Antibody Fv design against a winged helix-turn-helix domain-containing protein from Bacteroidota

Target sequence: MKDEIGINAGLIWQHINLKGECSLKTLKKELKLNDAKTNLALGWLTREGKIGSFEKEGEQIYFLIF

Starting Fv, numbered sequentially along each chain: VH: EVQLQQSGAELVRPGASVKLSCTASGFTLINYDLHWVKQRPEQGLEWIGRIFPRTGLTRYAPKFQDKATITADTSSNTAYLQLSSLTSEDTAVYYCTRLHVGSDDDEDYWGQGTTLTVSS VL: DIQMTQTTSSLSASLGDRVTISCRASQDINRYLNWYQQKPDGTVKLLIYYADSLESGVPSRFSGSGSGTDYSLTISNLEQEDIATYFCQQLYNLPFTFGGGTKLEIK

All structures here were modeled, and every effect on binding is a prediction rather than a measurement.

Step 1. Heavy Tyr32Gln and Ser103Asp were applied to the starting design. Tyr32 had rested against target Lys56, while Ser103 had touched target Lys29 and hydrogen-bonded to Glu30. The pair scored far below the start, which remained the running best. No reliable pose emerged, but placing an acid beside target Glu30 may have caused repulsion.

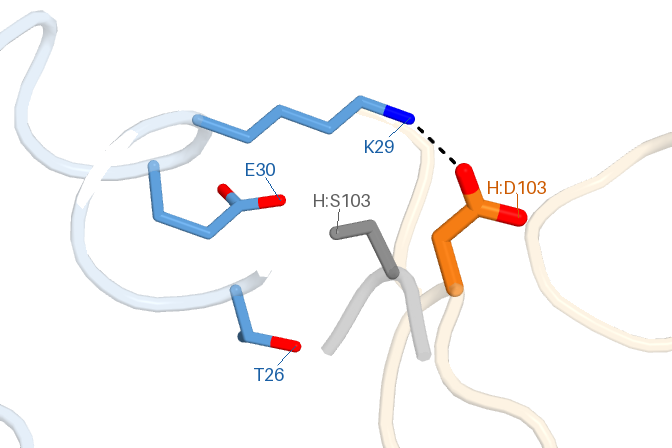
Heavy Ser103Asp near target Lys29 and Glu30, with the old side chain gray, the new one orange and target residues blue. Dashes in these pictures mark polar contacts in a single prediction; some don't hold up in repeat predictions, and the text doesn't count them.

Step 2. Heavy Phe52His and Leu57Tyr were combined with light Leu91Ala. On the target, Phe52 had contacted Glu21 and Phe63, Leu57 had contacted Leu64 and Phe66, and the Leu91 backbone had hydrogen-bonded to Lys19. The combination was expected to enhance affinity and became the running best. His52 kept its packing and added a hydrogen bond to target Glu21, Tyr57 lay against target Phe66, and Ala91 kept the backbone bond. Elsewhere, heavy Asn31 gained contact with target Lys56 as heavy Asp106 lost its salt bridge there. Histidine plausibly suited a site both acidic and aromatic, though its contribution was not isolated.

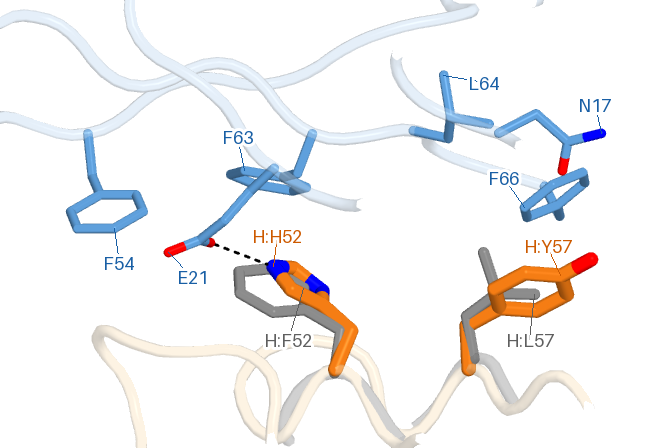
Heavy Phe52His and Leu57Tyr with target Glu21, Phe63, Leu64 and Phe66.

Step 3. Heavy Tyr32Glu and Tyr57Leu replaced the rings lying against target Lys56 and Phe66, respectively. This variant scored below the running best and was dropped. Glu32 formed a salt bridge with target Lys56 but also approached target Glu21, and heavy Asn31 lost its hold on Lys56. Leu57 contacted target Leu64 and Phe66. Repulsion and lost aromatic packing may have outweighed the salt bridge.

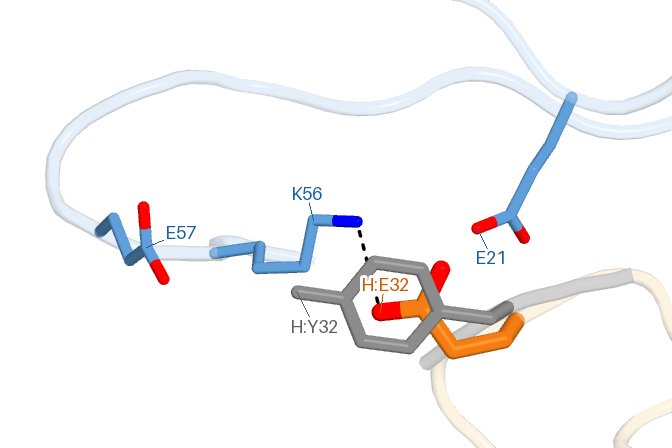
Heavy Tyr32Glu with target Glu21, Lys56 and Glu57.

Step 4. The mutations were heavy Val101Glu, heavy Asp104Met and light Ala91Asn. Val101 and Ala91 had made backbone hydrogen bonds to target Lys19, which Val101 also leaned on. Asp104 had bonded to target Thr26 and paired with Lys29, close to Glu30. Predicted affinity fell sharply, and the set was discarded. With no dependable pose, disturbed packing around target Lys19 was only one possible cause.

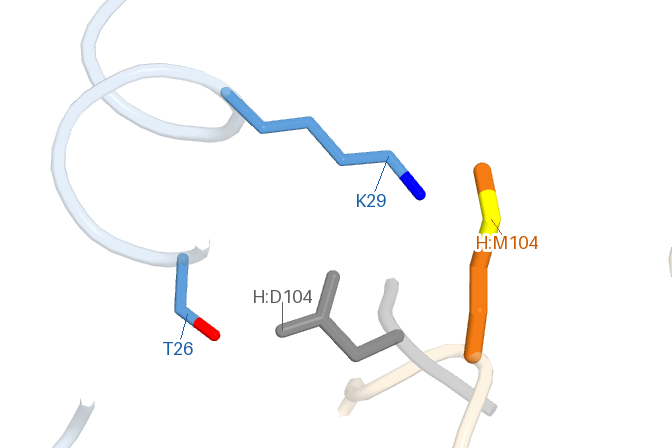
Heavy Asp104Met, laid onto the earlier pose, with target Thr26 and Lys29.

Step 5. Heavy Asp33Ser and Ser103His accompanied light Tyr92Phe. Asp33 had hydrogen-bonded to the backbone of target Glu21, near its charge, Ser103 had bonded to target Lys29 and Glu30, and Tyr92 had grazed target Leu18 and Lys19. The variant scored far below the running best and was set aside. Ser33 and Phe92 made only marginal contact. His103 kept the backbone bonds but lost the side-chain bond to target Glu30, suggesting that a small hydroxyl fitted better.

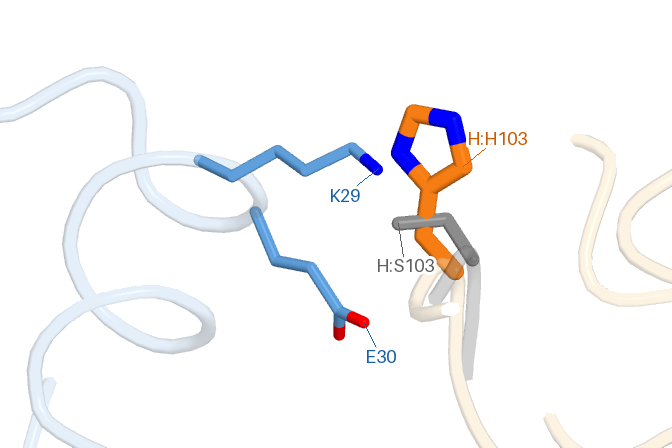
Heavy Ser103His with target Lys29 and Glu30.

Step 6. Heavy Arg54Leu and Tyr57Leu were tried with light Leu94Tyr. On the target, Arg54 had lain across Phe54 and Phe63, Tyr57 against Phe66, and Leu94 against Leu18. A large reduction in affinity was expected, so none was kept. The pose was uncertain, but leucine may have been a poor substitute for arginine's long, flat, charged side chain over two aromatic rings.

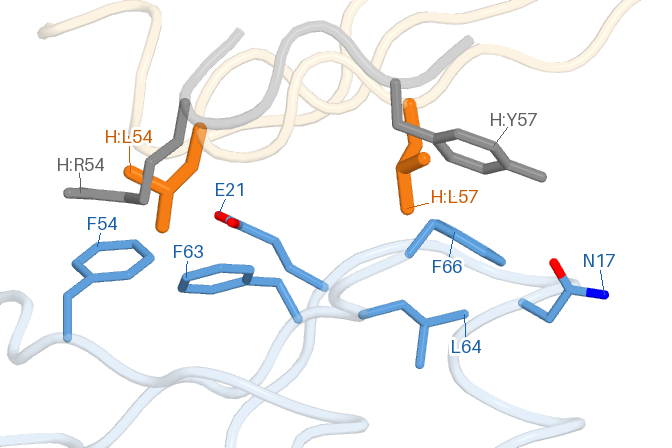
Heavy Arg54Leu and Tyr57Leu, laid onto the earlier pose, with target Phe54, Phe63 and Phe66.

Step 7. Heavy Asn31Phe and Asp104Thr came next. Asn31 had touched target Phe54 and Lys56, bonding to the latter through its backbone, and Asp104 had engaged target Thr26 and Lys29. The running best scored far above this pair and stayed. No trustworthy pose showed whether the added bulk or the removed charge mattered more.

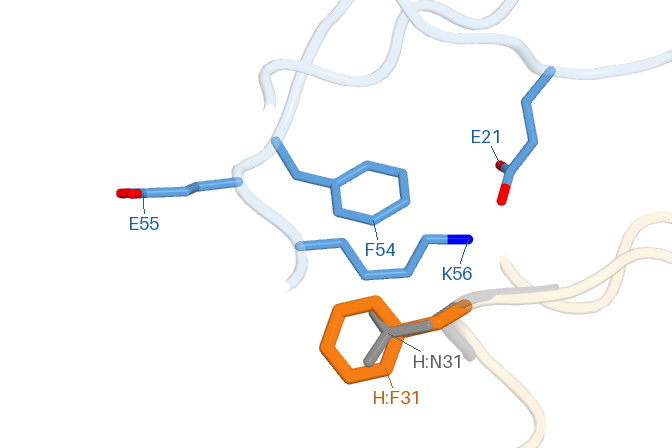
Heavy Asn31Phe with target Glu21, Phe54 and Lys56.

Step 8. Heavy Arg50Phe, Arg54Glu and Val101Ile were introduced together. Arg50 had hydrogen-bonded to the backbone of target Asn17 and Leu18, Arg54 had covered target Phe54 and Phe63, and Val101 had contacted target Lys19. The trio was expected to reduce affinity greatly and was dropped. No pose was convincing, but phenylalanine could not have supplied arginine's hydrogen bonds, a plausible part of the loss.

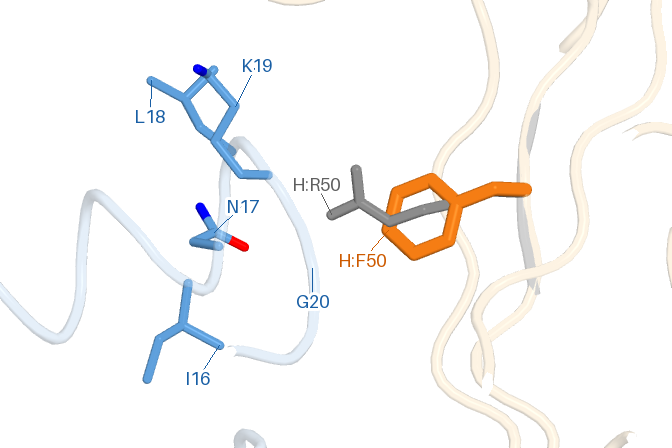
Heavy Arg50Phe, laid onto the earlier pose, with target Asn17, Leu18 and Lys19.

Step 9. Heavy Tyr57Phe altered the ring against target Phe66, and light Ala91Pro altered a residue whose backbone bonded to target Lys19. The result scored below the running best and was not kept. Both contacts survived, leaving the decline unexplained. The missing hydroxyl or proline's rigidity could have contributed.

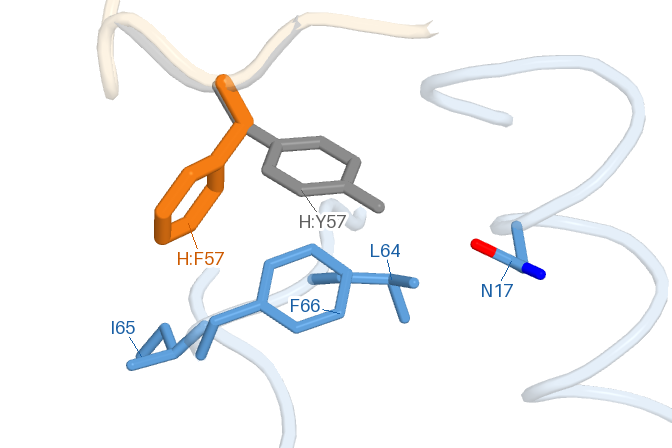
Heavy Tyr57Phe with target Leu64, Ile65 and Phe66.

Step 10. Heavy Tyr32Lys was paired with heavy His52Phe. Tyr32 had rested on target Lys56, and His52 had bonded to target Glu21 while touching Phe63. Expected affinity dropped steeply, leaving the running best unchanged. The model gave no reliable pose. Losing both the tyrosine ring and histidine's hydrogen bond, with a positive charge added near target Lys56, may have been responsible.

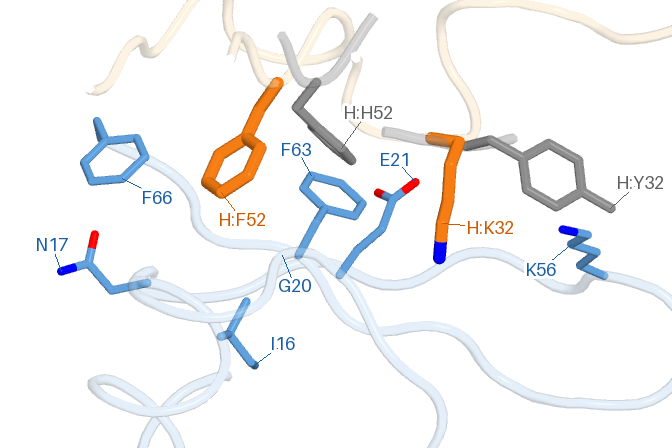
Heavy His52Phe and Tyr32Lys with target Glu21, Lys56 and Phe63.

Step 11. Heavy Asp33Val was combined with light Asn93Ser. Asp33 had bonded to the backbone of target Glu21 despite their like charges, and Asn93 had only brushed target Leu18. The pair scored above the running best and replaced it. Val33 nestled against target Gly20 and Glu21, while Ser93 stayed peripheral. Valine probably relieved repulsion while filling space that serine had not, although neither mutation was tested alone.

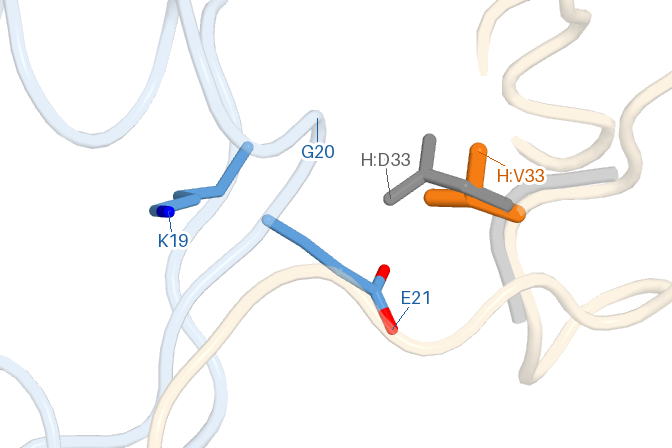
Heavy Asp33Val with target Lys19, Gly20 and Glu21.

Step 12. Heavy Arg54Tyr and Asp104Tyr followed. Arg54 had spanned target Phe54 and Phe63, while Asp104 by then only skimmed target Thr26 and Glu30. The pair was expected to reduce affinity substantially and was discarded. Tyr54 kept both aromatic contacts, and Tyr104 met target Thr26 and Lys29. Despite new hydrogen bonds elsewhere, heavy Ser103 lost packing and a backbone bond to target Glu30, and heavy Arg59 lost its bond to the target Asn17 backbone. The new rings may have displaced these contacts.

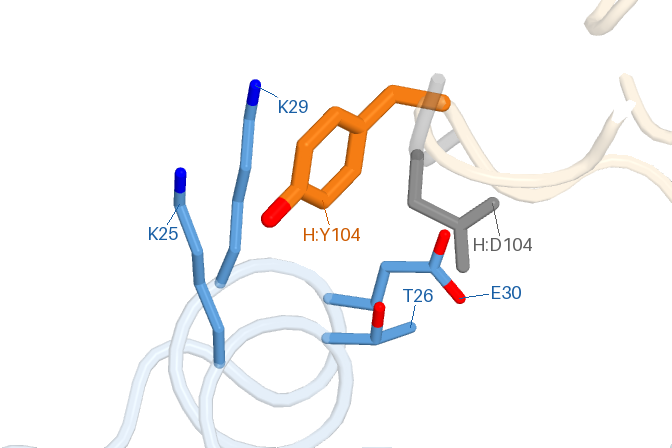
Heavy Asp104Tyr with target Thr26, Lys29 and Glu30.

Step 13. Heavy His52Phe and light Ala91Leu restored two starting residues. His52 had engaged target Glu21 and Phe63, and Ala91 had bonded to target Lys19. This scored far below the running best, which stood. The pose shifted: Phe52 moved to target Asn17, Leu64 and Phe66, Leu91 moved to target Gln14 and Leu18, and heavy Asn31 and Tyr32 lost contacts with target Lys56. Histidine, alanine or both had apparently helped to hold the running best in register.

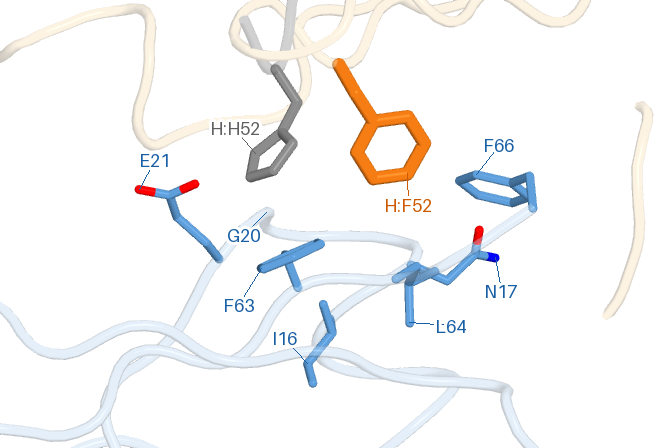
Heavy His52Phe with target Asn17, Glu21, Phe63, Leu64 and Phe66.

Step 14. Heavy Tyr32Lys and Arg54Gln joined light Tyr32Thr. Heavy Tyr32 had touched target Lys56, Arg54 had covered target Phe54 and Phe63, and light Tyr32 had lain against target Lys19 and Glu30, bonding to the latter. Affinity was expected to fall heavily, and the set was dropped. Neither replacement for tyrosine held a stable contact, and Gln54 reached only target Phe54. The lost packing probably exceeded what was gained elsewhere.

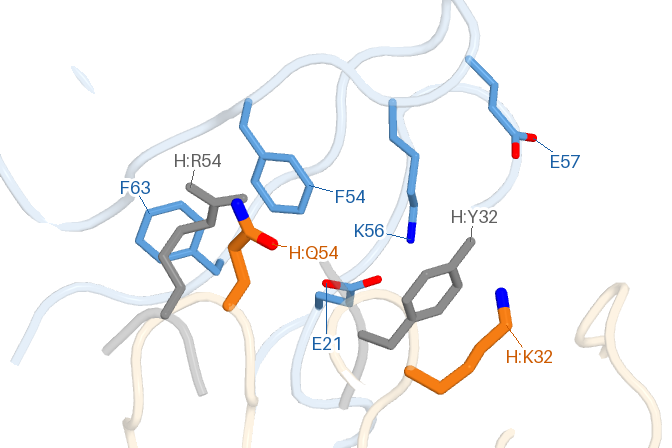
Heavy Arg54Gln and Tyr32Lys with target Phe54, Lys56 and Phe63.

Step 15. Heavy Arg59His, Val101Glu and Ser103Arg changed residues that had hydrogen-bonded to target Asn17, Lys19 and the Lys29–Glu30 pair, respectively. The variant scored far below the running best and was not carried forward. No credible pose formed. Histidine may have been too short to reach target Asn17, or the long charged side chains too large for their sites.

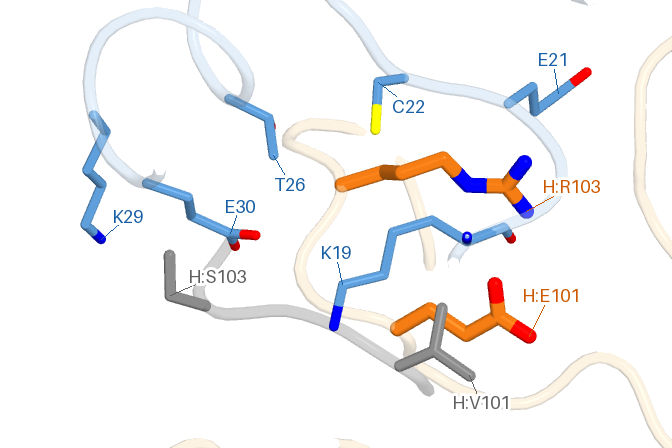
Heavy Ser103Arg and Val101Glu, laid onto the earlier pose, with target Lys19, Lys29 and Glu30.

Step 16. Heavy Tyr32Leu and Val33Tyr changed neighbors that had contacted target Lys56 and the Gly20–Glu21 loop, respectively. A large loss of affinity was predicted, and the running best was retained. The pose was unresolved, but tyrosine may have crowded the space valine had filled, while leucine lacked a ring to lay against target Lys56.

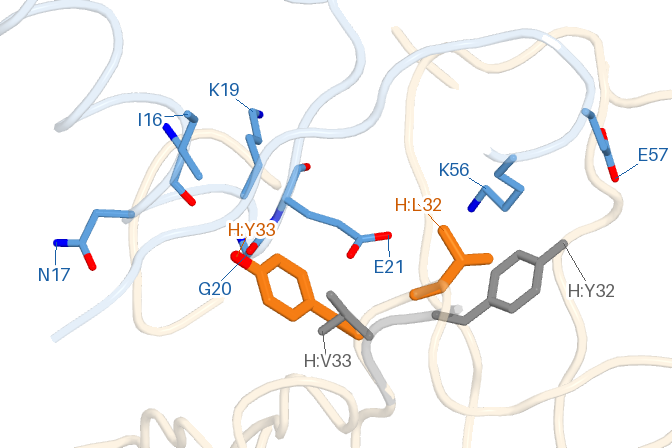
Heavy Val33Tyr and Tyr32Leu, laid onto the earlier pose, with target Gly20, Glu21 and Lys56.

Step 17. Heavy Leu29Ile and light Arg31Asn changed two residues with no lasting target contact. The pair was expected to enhance affinity and became the running best. Neither new residue engaged the target steadily, and heavy Asp106 came near the like charge of target Glu57. The contacts did not explain the gain, which may have reflected loop shape.

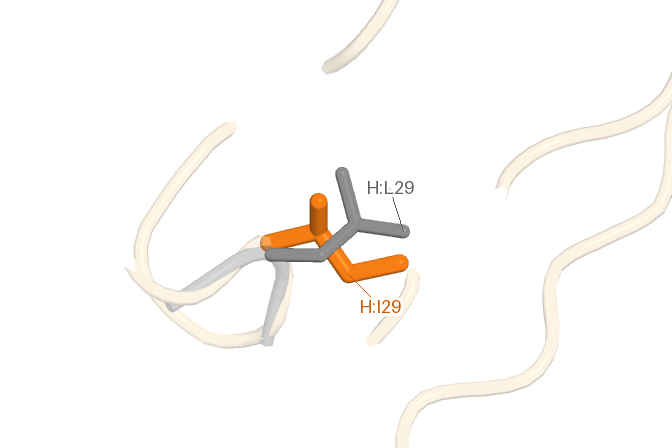
Heavy Leu29Ile, with no target residue close enough to be drawn.

The overall best carried the mutations of steps 2, 11 and 17 and scored far above the start, with a confidently modeled interface. In it, heavy Tyr57 also hydrogen-bonded to the backbone of target Phe66, and heavy Asp106 again formed a salt bridge with target Lys56.

Final sequence: VH: EVQLQQSGAELVRPGASVKLSCTASGFTIINYVLHWVKQRPEQGLEWIGRIHPRTGYTRYAPKFQDKATITADTSSNTAYLQLSSLTSEDTAVYYCTRLHVGSDDDEDYWGQGTTLTVSS VL: DIQMTQTTSSLSASLGDRVTISCRASQDINNYLNWYQQKPDGTVKLLIYYADSLESGVPSRFSGSGSGTDYSLTISNLEQEDIATYFCQQAYSLPFTFGGGTKLEIK

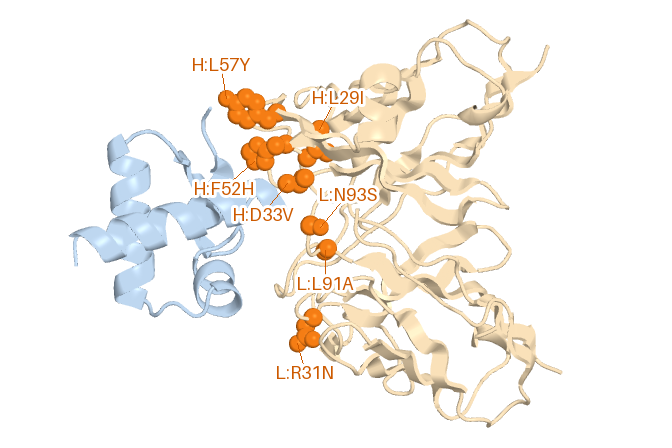
The final complex, with the target pale blue, the binder pale orange and side chains that differ from the start as orange spheres.

The predictions favored surrounding target Asn17 to Glu21 with hydrogen bonds and compact packing. Heavy Arg50 and Arg59 supplied long hydrogen-bond donors, heavy His52 a polar ring for Glu21, and heavy Val33 a small neutral side chain. Heavy Val101 and light Ala91 held target Lys19, and light Leu94 covered target Leu18. On the flanks, the favored side chains were arginine at heavy 54 over target Phe54 and Phe63, tyrosines at heavy 32 and 57 against target Lys56 and Phe66, and hydroxyls from heavy Ser103 and light Tyr32 for target Glu30.

The predictions disfavored acids beside target Glu21, bulky residues at heavy 33 and 103, and replacement of the contacting arginines or of the tyrosines at heavy 32, heavy 57 and light 32. Because mutations always came in groups, these preferences for individual positions remained inferences.